Side-chain changes in a minibinder against a DUF5071 protein

The target is a DUF5071 domain-containing protein from Burkholderiales, possibly a single domain of it.

Target sequence: MTPTTDLAALIPITKHETEKASALVRLGFPAVEPVMPQILEWLQDLNWPVGFIFQPFLIRIGQPLAPYIRNILAGQDDGWKYSLLVAVVAPSTELAQTLRPELEHLATSPSAGESKEEVDLIAIEILDALRSGAPEA

Its site includes a nonpolar patch (Leu46, Pro49, Phe52, Ile53) around polar Asn47, a Lys15 and His16 loop, and an acidic group (Asp45, Glu117, Glu118, Glu125). The 70-residue binder meets it with helices 1, 3 and 4.

Starting binder: PRSLLEEMIDFLFEYAEERGLGEEVLEISEAAEDPQEEYARIYKFLEENFGEGPSSRDFRRYKRRERERQ

This is the structural model for those sequences.
Amino acid sequence: MTPTTDLAALIPITKHETEKASALVRLGFPAVEPVMPQILEWLQDLNWPVGFIFQPFLIRIGQPLAPYIRNILAGQDDGWKYSLLVAVVAPSTELAQTLRPELEHLATSPSAGESKEEVDLIAIEILDALRSGAPEA
Amino acid sequence: PRSLLEEMIDFLFEYAEERGLGEEVLEISEAAEDPQEEYARIYKFLEENFGEGPSSRDFRRYKRRERERQ
Repeated sequence: MTPTTDLAALIPITKHETEKASALVRLGFPAVEPVMPQILEWLQDLNWPVGFIFQPFLIRIGQPLAPYIRNILAGQDDGWKYSLLVAVVAPSTELAQTLRPELEHLATSPSAGESKEEVDLIAIEILDALRSGAPEA
Repeated sequence: PRSLLEEMIDFLFEYAEERGLGEEVLEISEAAEDPQEEYARIYKFLEENFGEGPSSRDFRRYKRRERERQ
């Protein structure tokens, strides 16, 4: 019989279960990668308390998050896009660089829903920050 | 530069002050051990008082006001 970590049992069920969020953070990346989509669901709203337990951890992961974030940016939840760009992509320079094509598309060709949730505005802000950071040799 | 968490805590204080709950939120803030706990406890207190927590729209309104002060 092989002991296993039950990652599913640690996924918060409510926005207030910060202890479960902390337990997942303590396990770390890549151990929690099998439940990364579920972790990222907790950033569907920028204001949820469990999201702020996950945020510094997600920033530390950085660029490996790109495939997961790209999938969300291609989806239909525009508030989720806004939250991830503000909370995770903007403070993660290499992740933002990897997602530049997606950011450029959001900045120039937002859907009506993306405009309503200000996804285009935060994408512009991130792109401006990348230009101000000047490329390194 | 101020972290997003620090900015969100300042937002919750302004939100509470506008609604007459500044002293209650200050008590919660003083009892909290770290900023993540501080945010979570203030958010929960506000949600209990109003039936819902502060929204992303409220936060974006706060951000616009911050820009106007500059």

Nothing here is measured; every structure and outcome is computed. Each round changes binder residues in the parent, the best design so far.

1. In the Gln36Met+Phe59Lys variant, predicted recognition of the target is far poorer than in the parent. The binder's Gln36 hydrogen-bonds to the backbone of target Phe52, and Phe59 rests against target Leu46. Methionine cannot form that bond and lysine brings charge to a nonpolar contact, but with no reliable pose these explanations are tentative.

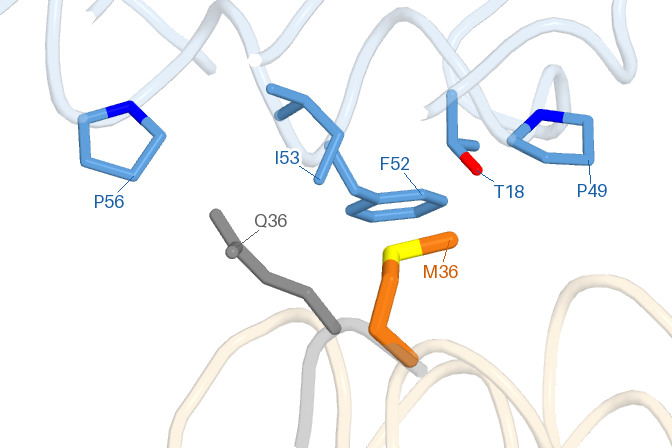
Gln36Met near target Pro49, Phe52 and Ile53, with the old side chain gray, the new one orange and target residues blue. The close-ups each come from a single predicted structure, whose polar contacts are dashed; the text follows the consensus of the predictions, so the two can differ.

2. In this model, Gln36Glu+Tyr43Gln appears to leave the binder much worse at binding. Glu36 loses the bond to target Phe52. Gln43 bonds to the backbone of target Asn47 and keeps Pro49, but gives up the tyrosine's contacts with Lys15 and His16. A slim amide probably cannot cover what the ring covers.

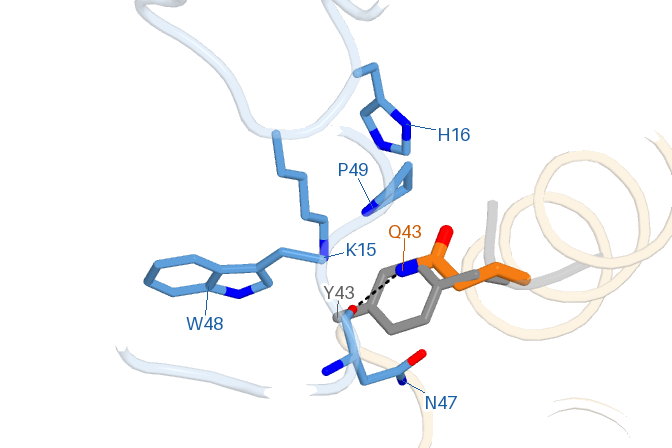
Tyr43Gln among target Lys15, His16, Asn47 and Pro49.

3. When Gln36Leu+Arg60Gln is applied, contact with the target should weaken. Leu36 still lies against target Ile53 but cannot bond to Phe52. Gln60 keeps target Tyr82 and bonds to the Glu117 backbone, yet the salt bridges to Glu117 and Glu118 disappear, a plausible cost beside an acidic surface.

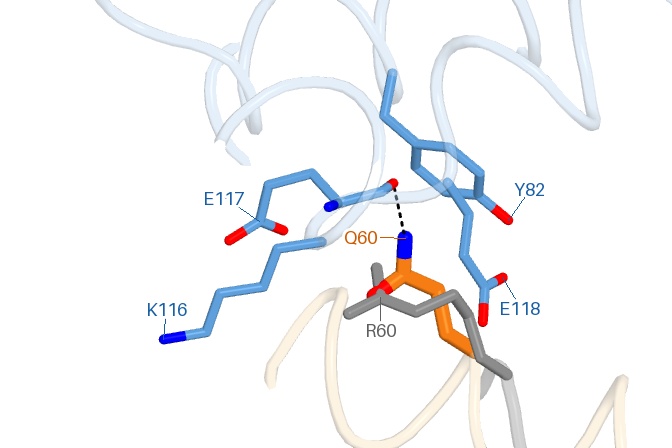
Arg60Gln beside target Tyr82, Glu117 and Glu118.

4. Under Tyr39Met+Ser55Val, predicted affinity drops sharply. Met39 preserves packing with target Pro49 and Phe52 but has no hydroxyl to bond to the Asn47 backbone. Val55 only grazes target Asn47, where serine makes a backbone hydrogen bond. A looser hold on this asparagine may explain the drop.

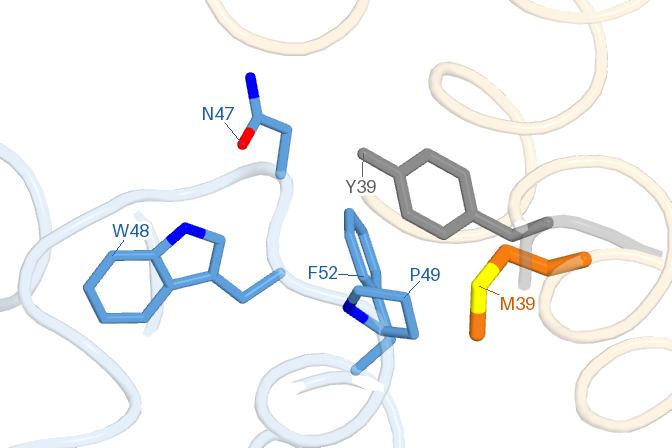
Tyr39Met next to target Asn47, Pro49 and Phe52.

5. In the Glu47Asp+Ser56Arg variant, predicted recognition improves over the parent. The shorter Asp47 retains the salt bridge to target Lys15 and the hydrogen bond to His16, and adds packing with His16. Arg56 trades serine's bond to target Asn47 for one to the Gln44 backbone and lies along Asp45, whose charge should suit it. Either change could be responsible, and both pass into the new parent.

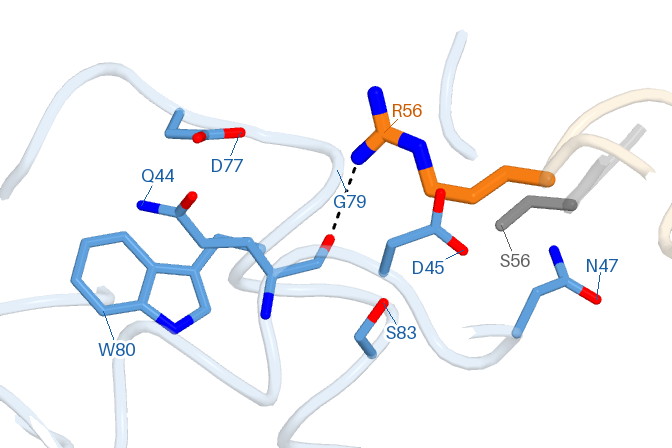
Ser56Arg near target Gln44, Asp45 and Asn47.

6. Phe11Tyr+Pro54Thr appears to leave the modelled binder much worse at binding. Phe11 only brushes target Asn47, and Tyr11 finds no lasting contact. Thr54 keeps the proline's backbone bond to the same target residue. These small differences do not explain so large a loss.

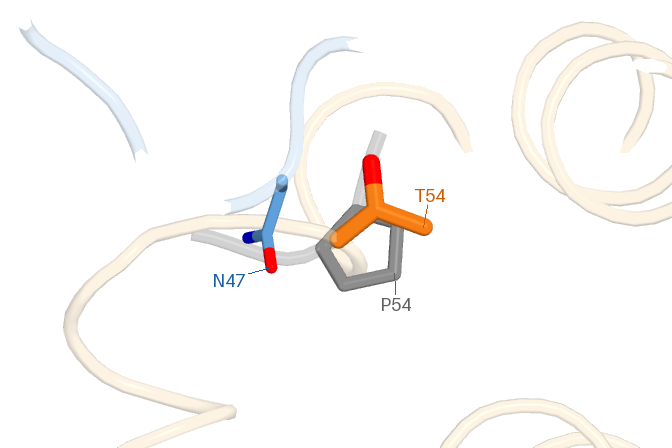
Pro54Thr beside target Asn47.

7. With Phe11Trp+Lys44Glu, contact with the target should weaken greatly. Trp11 gains packing against target Asn47, and Glu44 touches target His16 as lysine does. The binder's Arg56 shifts from target Asp45 to Glu117. The contacts give no clear cause, though added bulk or reversed charge could matter.

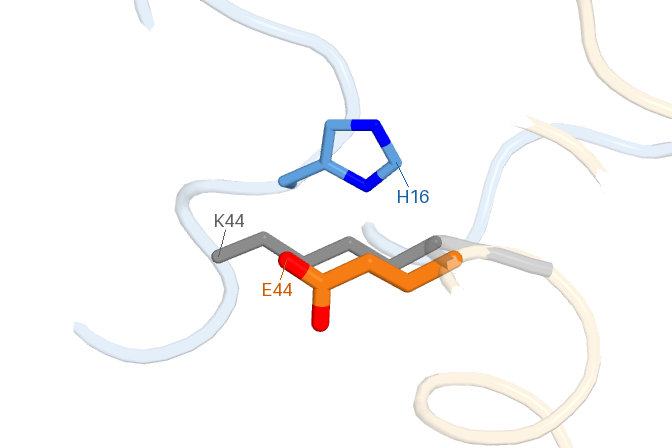
Lys44Glu against target His16.

8. Under Met8Ile+Ala40Val, computed affinity falls steeply, and no dependable pose emerges. In the parent, Met8 reaches target Leu46, Asn47 and Phe52, while Ala40 just skims target Thr18 and Pro49. Both replacements branch near the backbone, which may fit poorly where a flexible chain and a methyl group sit.

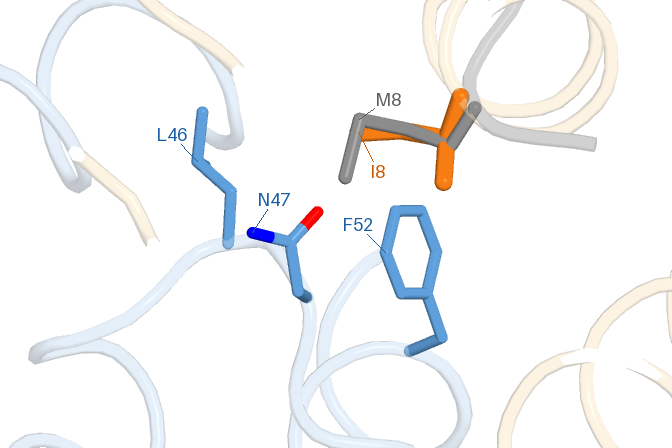
Met8Ile near target Leu46, Asn47 and Phe52.

9. In the Phe11Gln+Arg64Asn variant, predicted recognition is poorer than in the parent. Gln11 makes no persistent contact, and Asn64 reduces a salt bridge with target Glu118 to a hydrogen bond. The binder's Arg67 picks up that glutamate, apparently without making up the loss. All three Phe11 replacements fare worse, so its ring might support the binder's own fold.

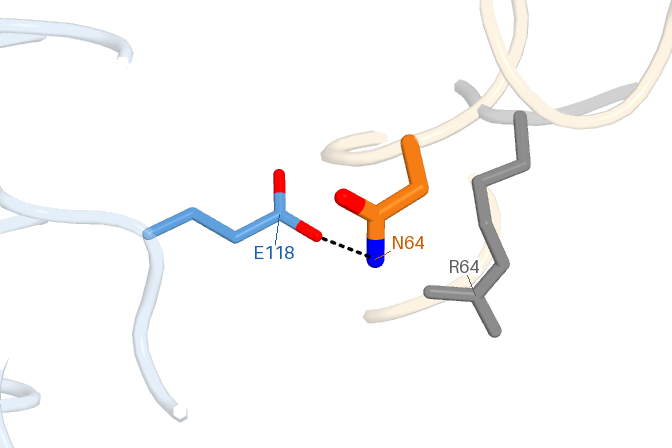
Arg64Asn facing target Glu118.

10. In this model, Phe59Ala+Arg60Glu appears to make binding worse. Ala59 is too short to reach target Leu46. Glu60 loses arginine's salt bridge with target Glu117 and its packing with Glu118, as expected of an acid facing acids. Arg56 bridges to target Glu117 instead, but leaves Asp45.

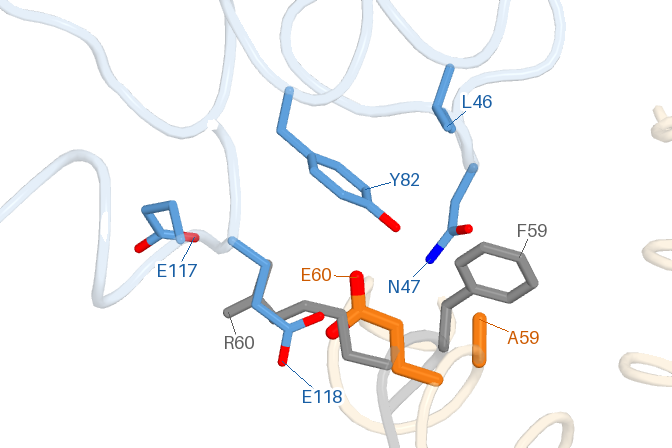
Phe59Ala+Arg60Glu near target Leu46, Tyr82, Glu117 and Glu118.

11. When Leu5Asn+Ser55Ile is applied, contact with the target should strengthen. Asn5 stays against target Phe52, and Ile55 exchanges a backbone bond to target Asn47 for packing against it. The binder's Tyr39 gains a second bond to that asparagine. Ile9 and Gln36 now pack against target Phe52, while Leu4 leaves it and Gln36 loses its backbone bond. The gain may come from this resettling as a whole. Both changes are carried forward.

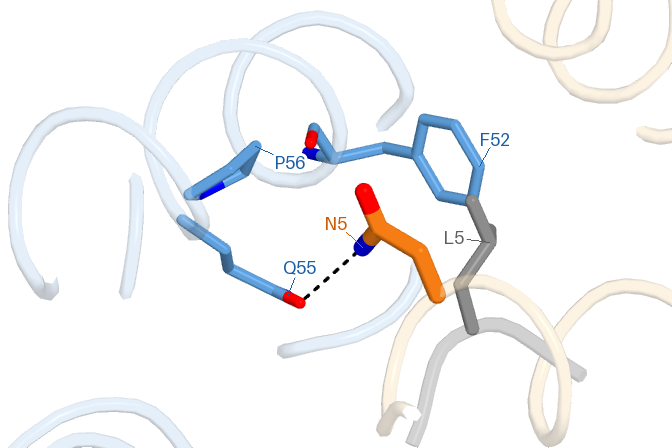
Leu5Asn beside target Phe52, Gln55 and Pro56.

12. Under Met8Ser+Tyr43Gln, predicted affinity plunges, and the binder cannot be placed with confidence. Serine is probably too small to replace Met8 against target Phe52. Glutamine again removes the ring that spans target Lys15, His16, Asn47 and Pro49.

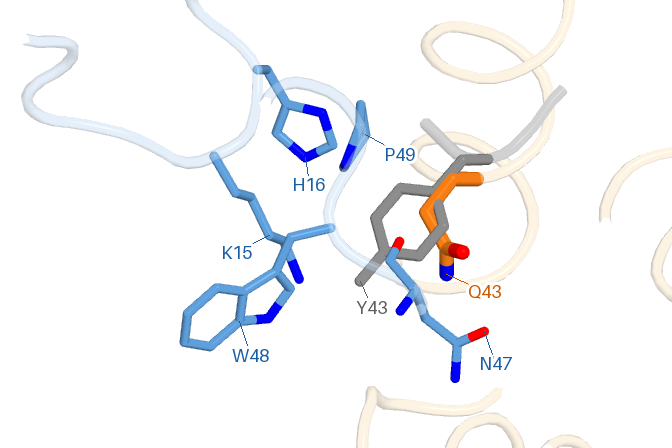
Tyr43Gln near target Lys15, His16, Asn47 and Pro49.

13. In the Met8Arg+Glu52Met variant, modelled recognition is far poorer than in the parent. Arg8 keeps target Phe52 and adds hydrogen bonds to Gln55 and the Leu46 backbone, but puts charge into a nonpolar patch. Met52 forfeits glutamate's salt bridge to target Lys15 and its bond to Trp48. Tyr39 also loses one bond to target Asn47. These costs seem to outweigh the new bonds.

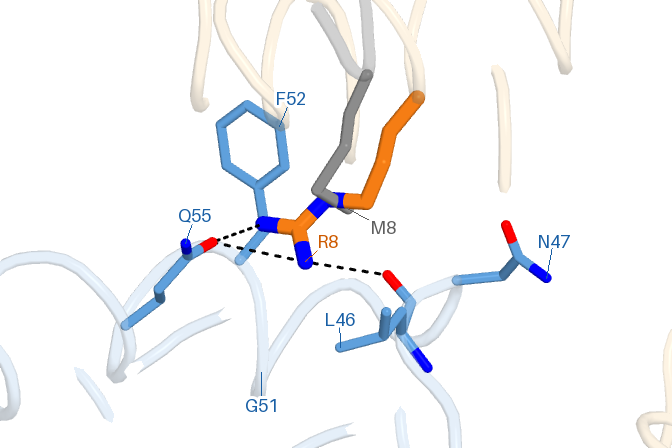
Met8Arg among target Leu46, Phe52 and Gln55.

14. Glu52His+Lys63Leu appears to leave the binder much worse at binding in this model, with no trustworthy pose. Histidine would relieve the binder's Glu52 of its like-charge approach to target Asp45, but cannot pair with Lys15 as an acid does. Lys63 has only slight contact with target Tyr82 and Val86, making position 52 the likelier cause.

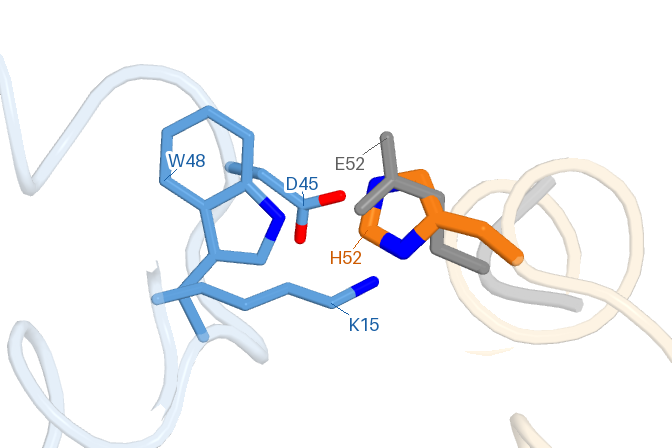
Glu52His laid onto the parent's pose, near target Lys15, Asp45 and Trp48.

15. With Tyr39Phe+Tyr43Glu, contact with the target should weaken drastically. The pose is uncertain, so the explanation rests on the parent. Phe39 lacks the hydroxyl that bonds to both the side chain and backbone of target Asn47, and Glu43 substitutes a charge for the ring lying on target Pro49.

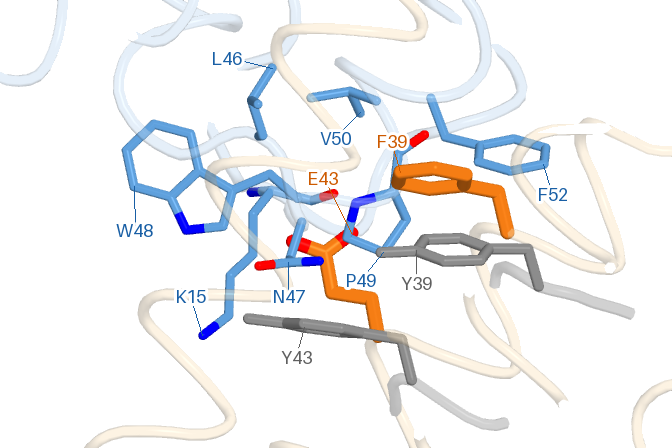
Tyr39Phe+Tyr43Glu laid onto the parent's pose, near target Lys15, Asn47, Pro49 and Phe52.

16. Under Lys44Asn+Arg60Gln, expected affinity goes far down, and no convincing pose is found. Asparagine may be too short to match lysine's packing against target His16. Neutral Gln60 cannot keep the salt bridge to target Glu117, in line with the losses in rounds 3 and 10.

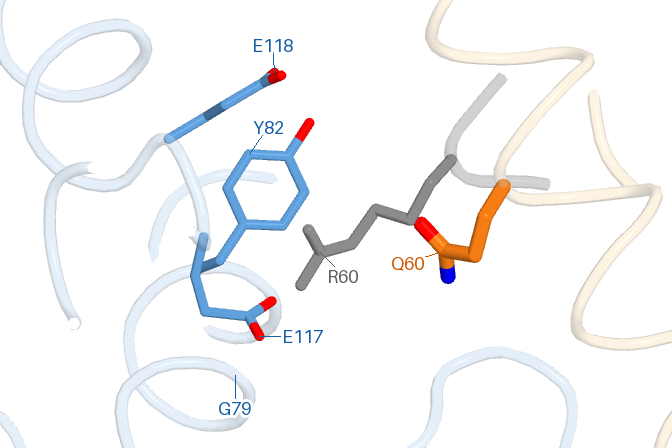
Arg60Gln near target Tyr82, Glu117 and Glu118.

17. In the Asn5Tyr+Tyr39Phe variant, predicted recognition is far poorer than in the parent, again without a reliable pose. Tyr5 may crowd target Phe52, which both leucine and asparagine touch comfortably. Phe39 once more removes the hydroxyl that holds target Asn47.

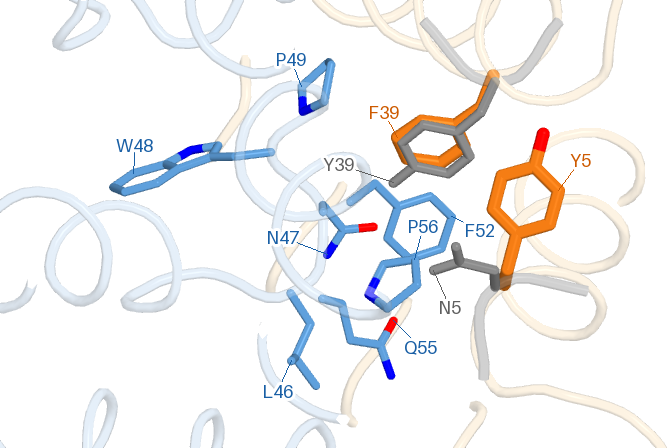
Asn5Tyr+Tyr39Phe near target Asn47, Pro49, Phe52 and Gln55.

The best design comes from round 11 and carries Leu5Asn+Glu47Asp+Ser55Ile+Ser56Arg. It is predicted to bind far better than the start, through a confidently modelled interface.

Final binder: PRSLNEEMIDFLFEYAEERGLGEEVLEISEAAEDPQEEYARIYKFLDENFGEGPIRRDFRRYKRRERERQ

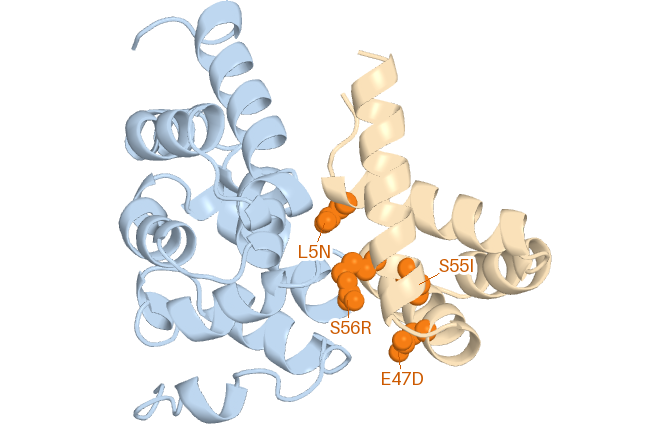
The final complex, with the target pale blue, the binder pale orange and side chains that differ from the start as orange spheres.

Because the changes come in pairs, preferences at single positions are inferences. At the centre, the predictions favor two binder tyrosines: Tyr39 bonding to target Asn47 while covering Pro49 and Phe52, and Tyr43 spanning target Lys15 to Pro49. The binder's flexible Met8 and its Ile9 and Gln36 surround target Phe52, with Asn5 accepted alongside. Ile55 and Phe59 supply nonpolar bulk against target Asn47, and Phe59 also covers Leu46.

At the edges, the predictions favor complementary charge: acids at binder positions 47 and 52 for target Lys15, and arginines at 56, 60, 64 and 67 for target Asp45, Glu117, Glu118 and Glu125. The binder's Lys44 is best kept against target His16.

The predictions argue against removing the Tyr39 hydroxyl or the Tyr43 ring, putting a branched, tiny or charged residue at 8, and stripping the charge from 52, 60 or 64. Replacing Phe11 also looks risky, although it has little contact with the target.